# Mutating a helical minibinder against a Teredinibacter turnerae thioesterase domain

The target, a thioesterase domain protein from Teredinibacter turnerae: MSAEVKPSNSQRWLPRVGSNPDAELRLFCLSYAGGGASVYYPWRHVVPDLVEVCPVQLPGREERVDEPCISEFDQVIEILAPVMGEHLDIPYMIYGHSMGAGLAFELSHRLLNDYDKPPSHLFVGAHRSPTQPYGYPSVKSTSEDVVLDVLSGFEGMPEAILKNRELLDLFLPILRSDLLVCETYRYRERTPLACPITLFTGRDDKNVTSQELVGWGDQTTGPFVHQELEAGHFFLKSHQKELLELVGVNLAGALENSVEHA

The starting binder, 83 residues long: EYAEYYLEDILEEIKENIDDEDEREMFLEYVEEFYEIYTENDDDDDAFEIFEKYIKELKKKFDKKDFKKFLSLFLEFLLFLAN

Predicted starting complex, target first:
Amino acid sequence: MSAEVKPSNSQRWLPRVGSNPDAELRLFCLSYAGGGASVYYPWRHVVPDLVEVCPVQLPGREERVDEPCISEFDQVIEILAPVMGEHLDIPYMIYGHSMGAGLAFELSHRLLNDYDKPPSHLFVGAHRSPTQPYGYPSVKSTSEDVVLDVLSGFEGMPEAILKNRELLDLFLPILRSDLLVCETYRYRERTPLACPITLFTGRDDKNVTSQELVGWGDQTTGPFVHQELEAGHFFLKSHQKELLELVGVNLAGALENSVEHA
Amino acid sequence: EYAEYYLEDILEEIKENIDDEDEREMFLEYVEEFYEIYTENDDDDDAFEIFEKYIKELKKKFDKKDFKKFLSLFLEFLLFLAN
Repeated sequence: MSAEVKPSNSQRWLPRVGSNPDAELRLFCLSYAGGGASVYYPWRHVVPDLVEVCPVQLPGREERVDEPCISEFDQVIEILAPVMGEHLDIPYMIYGHSMGAGLAFELSHRLLNDYDKPPSHLFVGAHRSPTQPYGYPSVKSTSEDVVLDVLSGFEGMPEAILKNRELLDLFLPILRSDLLVCETYRYRERTPLACPITLFTGRDDKNVTSQELVGWGDQTTGPFVHQELEAGHFFLKSHQKELLELVGVNLAGALENSVEHA
Repeated sequence: EYAEYYLEDILEEIKENIDDEDEREMFLEYVEEFYEIYTENDDDDDAFEIFEKYIKELKKKFDKKDFKKFLSLFLEFLLFLAN
């Protein structure tokens, strides 16, 4: 590092921004609690060529592992919104999964309010409606045991990882911090968005009930579509092809409109 | 299919985020070897047992910062493959 330029704030939070100089549409992607930007790395190989996939990398994980995590929902929004605001030069959409869906929803409002540039489409996966209460055990004043219990309940979590102290010591602080982000969220009533919202859910998702989805459609005056997959909570990994086919229809549609306007 | 896309990108991230050439080469070799075993055996336990051996070896040989960075990148890879 002594001879090299440090990554800009945009490069730290949006490691793939600028990676497709021919892009006509940008897709920002936000991951679930405990996850990193890398969960979206395959997407750039599958989306249309004129789409730039821009995963968000929160501090404390992957290449940002030496940075402290952020534990407050509003703090993530306050930092991330102006970073994303530097990259609204072309139309954009946002995909958010679980925790990332909550962030994506609030970022859509914040970017509209601060820059007058709402997303062309908001995709939310596996997340209760913004008006519904937080559904995990509280981690504000609890020990590592509660966070570990939450982790052990994640579908597809290998037992070998749960038995490895080095991995747990690395992962549990990240998960706790992200659960606090979710827990500190407070919905504020506002004029609904006007852009389309597509809600993706897993039929077998143990973390989100059908009752908790009530109210998503009220968050936009534009089109609202609910698409259920035969999957669990983490269908962005387990059913990635099906999800990307559904997202891809909307990406392609936006590109056709962009070319027509240009 | 998607696992191969992920492998390609994680190998690139290791190249970009681990400065020491000898450490990069070893990290890349271990990730590729893990992936081959994971895909050939269809038994996740065998792959994770080999991973634990890698962790012990890497911890002895590598700078703490690079080891922590590698663990964080590889953990996300493991979680991706497990689903």

The binder's first helix lay along the target's Tyr41, Pro42, His45 and Val46, with Arg16 and Arg44 nearby. Its third and fourth helices faced a nonpolar patch including target Leu167, Leu170 and Phe171, beside an acidic loop running from Glu62 to Asp66.

All structures and binding outcomes here were estimated by computation, and none was measured. Each variant was made from, and compared with, the best design up to that point, called the template.

## Phenylalanine in place of Tyr2

Phenylalanine in place of Tyr2, in the binder's first helix, raised predicted affinity. Both rings rested against the target's Pro42, Val46, Gln240, Lys241 and Leu244. Tyrosine's hydroxyl had made no hydrogen bond to the target, so removing it may have suited this largely nonpolar spot, although contacts also shifted elsewhere. This variant became the template.

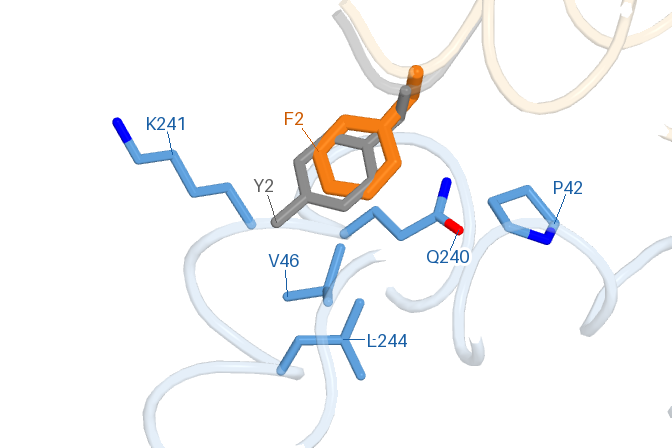
Phenylalanine in place of Tyr2, with the old side chain gray, the new one orange, and target Pro42, Val46, Gln240, Lys241 and Leu244 blue. Dashes in these pictures mark polar contacts in a single prediction; only those that persist from model to model count as bonds in the text.

## Arginine in place of Lys59, phenylalanine in place of Ser72

With arginine in place of Lys59 and phenylalanine in place of Ser72, predicted affinity was much lower. Arginine preserved the third helix's salt bridge to target Glu166. In the fourth helix, phenylalanine reached the target's Arg61, Phe171 and Ile174, but gave up serine's hydrogen bond to the Glu62 backbone. A bulky ring may have fitted poorly where a small polar group had been, though neither mutation was tested alone. Both were dropped.

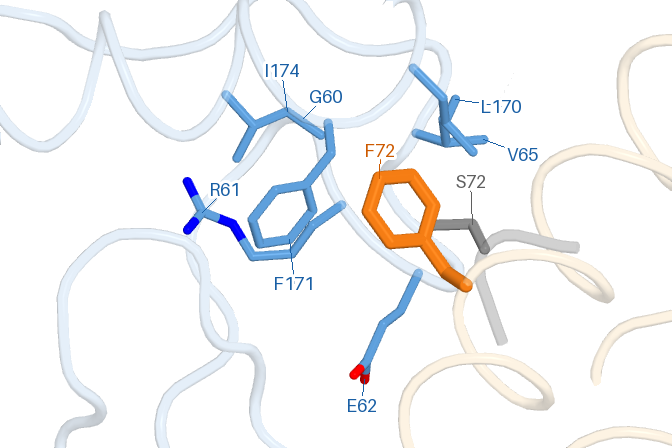
Phenylalanine in place of Ser72, among target Arg61, Glu62, Val65, Leu170, Phe171 and Ile174.

## Tyrosine in place of Phe67, arginine in place of Lys69

Tyrosine in place of Phe67, together with arginine in place of Lys69, lowered predicted affinity. Phe67 had only grazed target Glu166, and tyrosine added a hydrogen bond to it. Lys69, however, had lain against target Glu63 and Val65, whereas arginine merely brushed that loop. The looser fit may have outweighed the new bond. The template was unchanged.

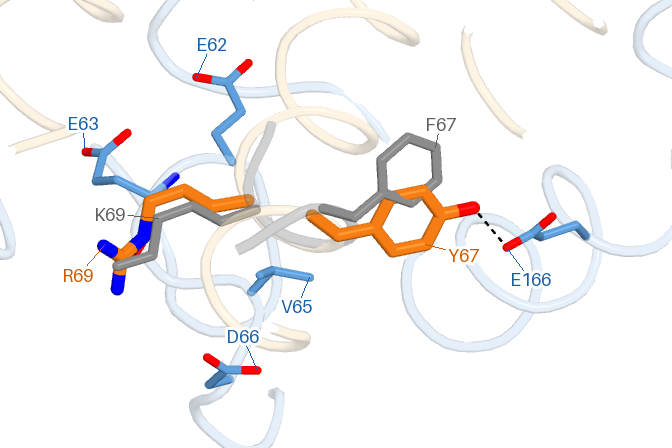
Tyrosine in place of Phe67 and arginine in place of Lys69, near target Glu62, Glu63, Val65, Asp66 and Glu166.

## Leucine in place of Asn17

Predicted affinity fell with leucine in place of Asn17. Either side chain touched target Glu63 from the first helix, but a nonpolar group is generally a poorer neighbor for a carboxylate. Elsewhere, binder Lys69 and Leu73 lost contact with Glu63, and binder Glu76 lost its salt bridge to target Lys237, suggesting a wider disturbance. Asparagine stayed.

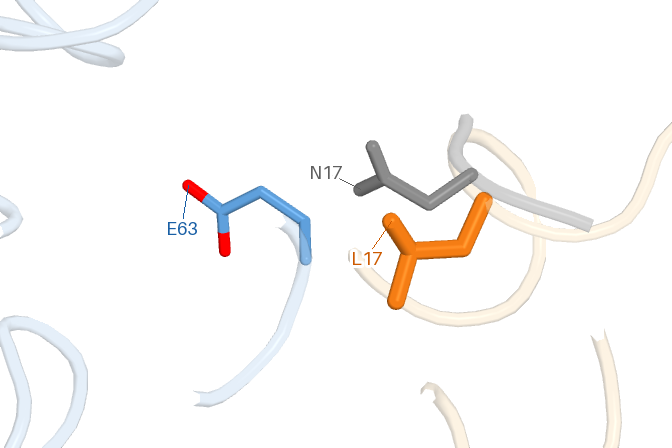
Leucine in place of Asn17, beside target Glu63.

## Leucine in place of Glu13, asparagine in place of Glu76

The variant with leucine in place of Glu13 and asparagine in place of Glu76 had far lower predicted affinity. Glu13 had formed a salt bridge with target Arg16 and leaned on Tyr41, while leucine found no lasting partner. In the fourth helix, asparagine traded Glu76's contacts with target Tyr32, Val39 and Lys237 for hydrogen bonds to Glu62 and the Gly36 backbone. Losing the Arg16 pairing plausibly hurt, but the two effects could not be separated. Neither mutation was kept.

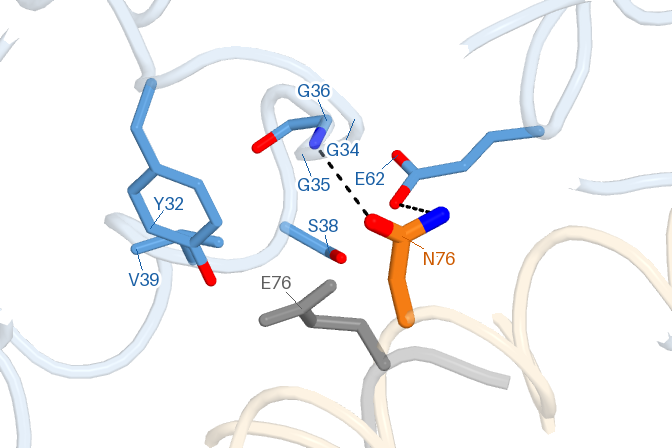
Asparagine in place of Glu76, near target Tyr32, Gly36, Val39 and Glu62.

## Leucine in place of Glu1

Leucine in place of Glu1 left predicted affinity about the same. The binder's terminal glutamate had only skimmed target Lys241, and leucine made no stable contact, so little appeared to be at stake. The template kept its glutamate.

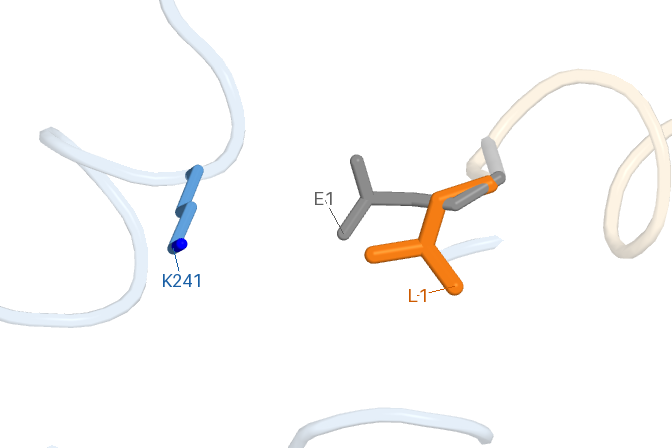
Leucine in place of Glu1, near target Lys241.

## Asparagine in place of Leu71, methionine in place of Ala82

Asparagine in place of Leu71, paired with methionine in place of Ala82, sharply lowered predicted affinity. From the fourth helix, Leu71 had nestled against target Glu166, Leu167 and Leu170; asparagine retained only Leu170. Methionine made fuller contact with target Pro158 than alanine had. Putting a polar amide on the leucine patch was the likelier cause of the decline, though it was not isolated. The pair was discarded.

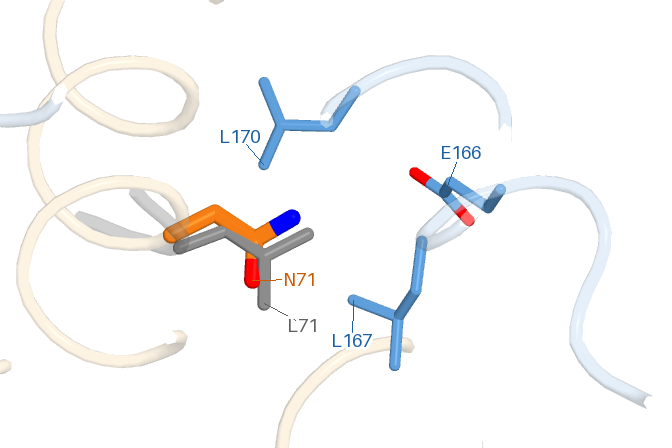
Asparagine in place of Leu71, facing target Glu166, Leu167 and Leu170.

## Asparagine in place of Tyr5, histidine in place of Lys59

Predicted affinity was much lower with asparagine in place of Tyr5 and histidine in place of Lys59. The tyrosine ring had covered target Pro42, His45 and Val46, but asparagine reached only His45. Histidine, usually uncharged, replaced the salt bridge to target Glu166 with a hydrogen bond. Either loss could have mattered, and neither mutation went forward.

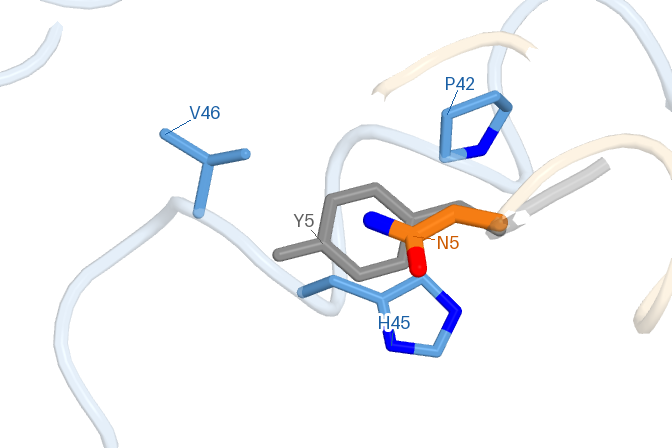
Asparagine in place of Tyr5, opposite target Pro42, His45 and Val46.

## Alanine in place of Tyr5, glycine in place of Asn17

Combining alanine in place of Tyr5 with glycine in place of Asn17 gave far lower predicted affinity. Alanine scarcely reached target His45, and glycine, which tends to destabilize helices, lost the contact with target Glu63. Binder Phe2 also slipped off target Pro42 and Leu244. Both variants lacking Tyr5 thus fared poorly, suggesting that its ring helped seat the first helix, though each carried a second mutation. The template stood.

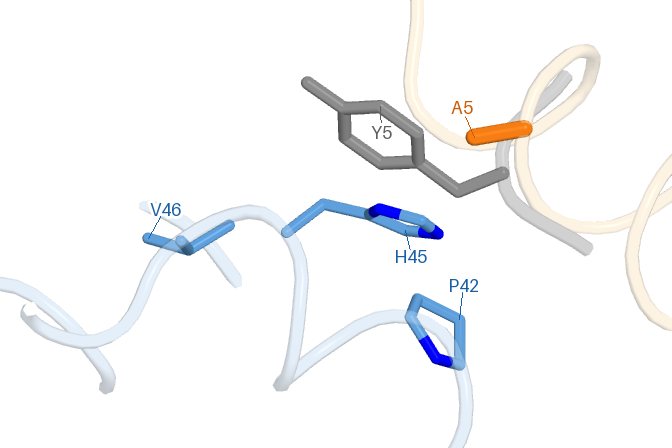
Alanine in place of Tyr5, opposite target Pro42, His45 and Val46.

## Glycine in place of Met26, tyrosine in place of Glu76

Glycine in place of Met26 and tyrosine in place of Glu76 together gave higher predicted affinity. Position 26, in the second helix, had no persistent target contact before or after. Tyr76 gave up glutamate's partners, including target Lys237, and settled against the target's Gly34, Gly35, Gly36, Arg61, Glu62 and Phe171, hydrogen bonding to the Gly34 backbone.

Glycines leave backbone exposed, which suits a flat ring with a polar tip. That fit, which the smaller asparagine could not offer, probably explained the gain, although a contribution from Gly26 was not excluded. Both mutations entered the template.

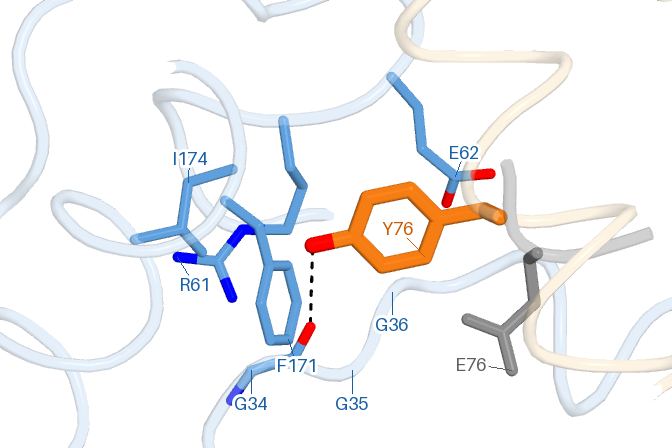
Tyrosine in place of Glu76, against target Gly34, Gly35, Gly36, Arg61, Glu62 and Phe171.

## Glutamate in place of Asp9, isoleucine in place of Glu33

Predicted affinity rose with glutamate in place of Asp9 and isoleucine in place of Glu33. Like aspartate, Glu9 formed salt bridges with target Arg16 and Arg44, hydrogen bonded to His45 and touched Tyr41. Position 33, in the second helix, had no steady partner on the target either way. Glutamate's longer reach and greater helix preference may have helped, but the contacts did not explain the gain. Both mutations were carried forward.

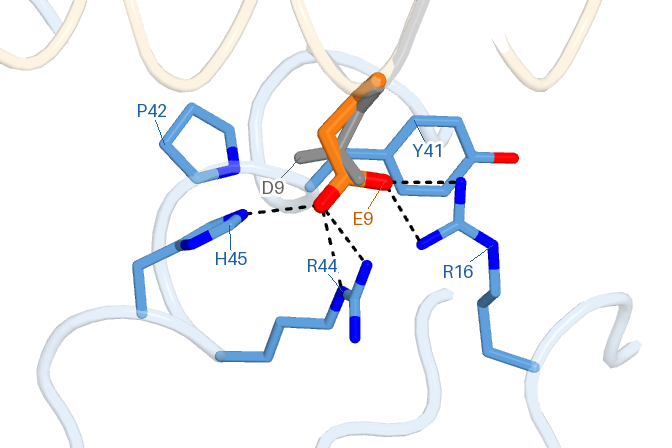
Glutamate in place of Asp9, among target Arg16, Tyr41, Pro42, Arg44 and His45.

## Tyrosine in place of Glu49

Tyrosine in place of Glu49 made essentially no difference to predicted affinity. Neither side chain engaged the target from this spot on the third helix, and the mutation was not adopted.

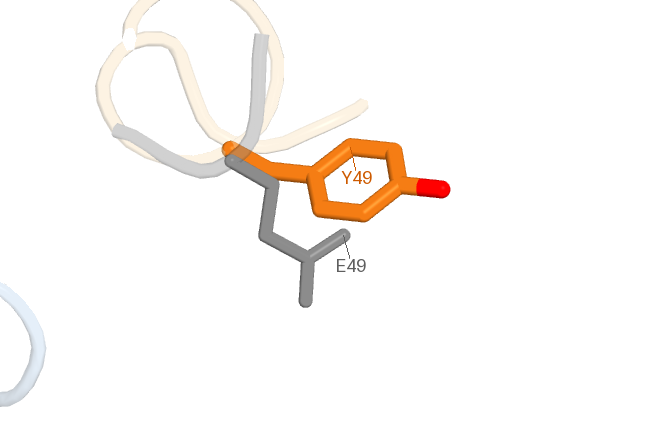
Tyrosine in place of Glu49, with no target residue close enough to be drawn.

## Glutamine in place of Asn83

With glutamine in place of Asn83, predicted affinity held roughly level. The binder's terminal asparagine had hydrogen bonded to the backbone of target Lys237, whereas glutamine only brushed target Glu155, Gly156 and Ser238. A bond at a chain end, which is often mobile, may have been worth little. Asparagine remained.

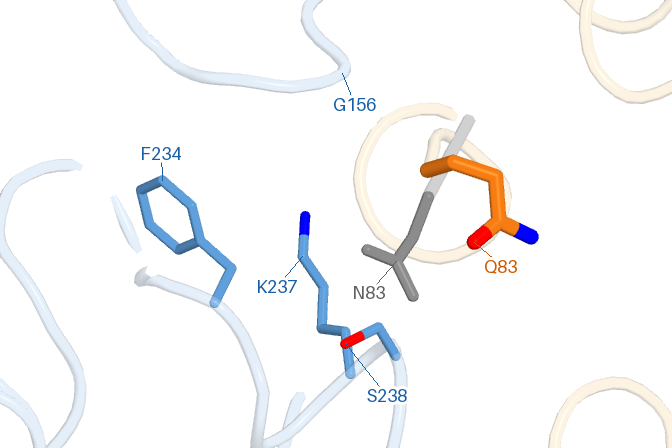
Glutamine in place of Asn83, near target Gly156, Phe234, Lys237 and Ser238.

## Arginine in place of Lys68

Arginine in place of Lys68 yielded about the same predicted affinity. Lysine had rested on target Val65 and Leu170 from the fourth helix. Arginine kept the Leu170 contact and added a salt bridge to target Asp66 and a hydrogen bond to the Val65 backbone. Such bonds may gain little when they compete with water. The template retained lysine.

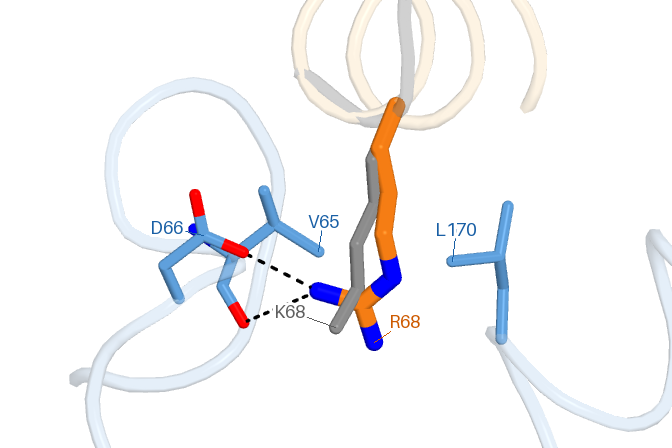
Arginine in place of Lys68, beside target Val65, Asp66 and Leu170.

## The resulting design

The best design carried Phe2, Glu9, Gly26, Ile33 and Tyr76. Its interface was confidently modelled, and its predicted affinity was far higher than the starting binder's.

Its sequence: EFAEYYLEEILEEIKENIDDEDEREGFLEYVEIFYEIYTENDDDDDAFEIFEKYIKELKKKFDKKDFKKFLSLFLYFLLFLAN

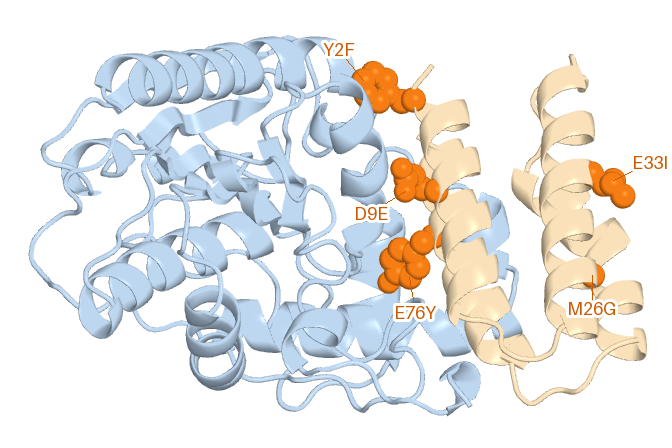
The final complex, with the target pale blue, the binder pale orange, and side chains that differ from the start as orange spheres.

## What this target wants from a binder

On the binder's first helix, the predictions favored phenylalanine at position 2, against target Val46 and Leu244, and tyrosine at 5, over target Pro42 and His45. They also favored acidic side chains at 9 and 13, facing the target's arginines, and asparagine over leucine at 17.

On the fourth helix, they favored leucine at 71 for the target's Leu167 and Leu170, a small hydrogen-bonding serine at 72, and tyrosine at 76 against the target's glycine loop. Lysines at binder positions 59 and 69 remained the best-supported choices opposite target Glu166 and Glu63. Most of these preferences came from paired mutations and were therefore inferences.

The predictions argued against shrinking Tyr5, making position 71 polar, adding bulk at 72 or removing the charge at 13. The substitutions at binder positions 1, 49, 68 and 83 made little computed difference, even where they added bonds.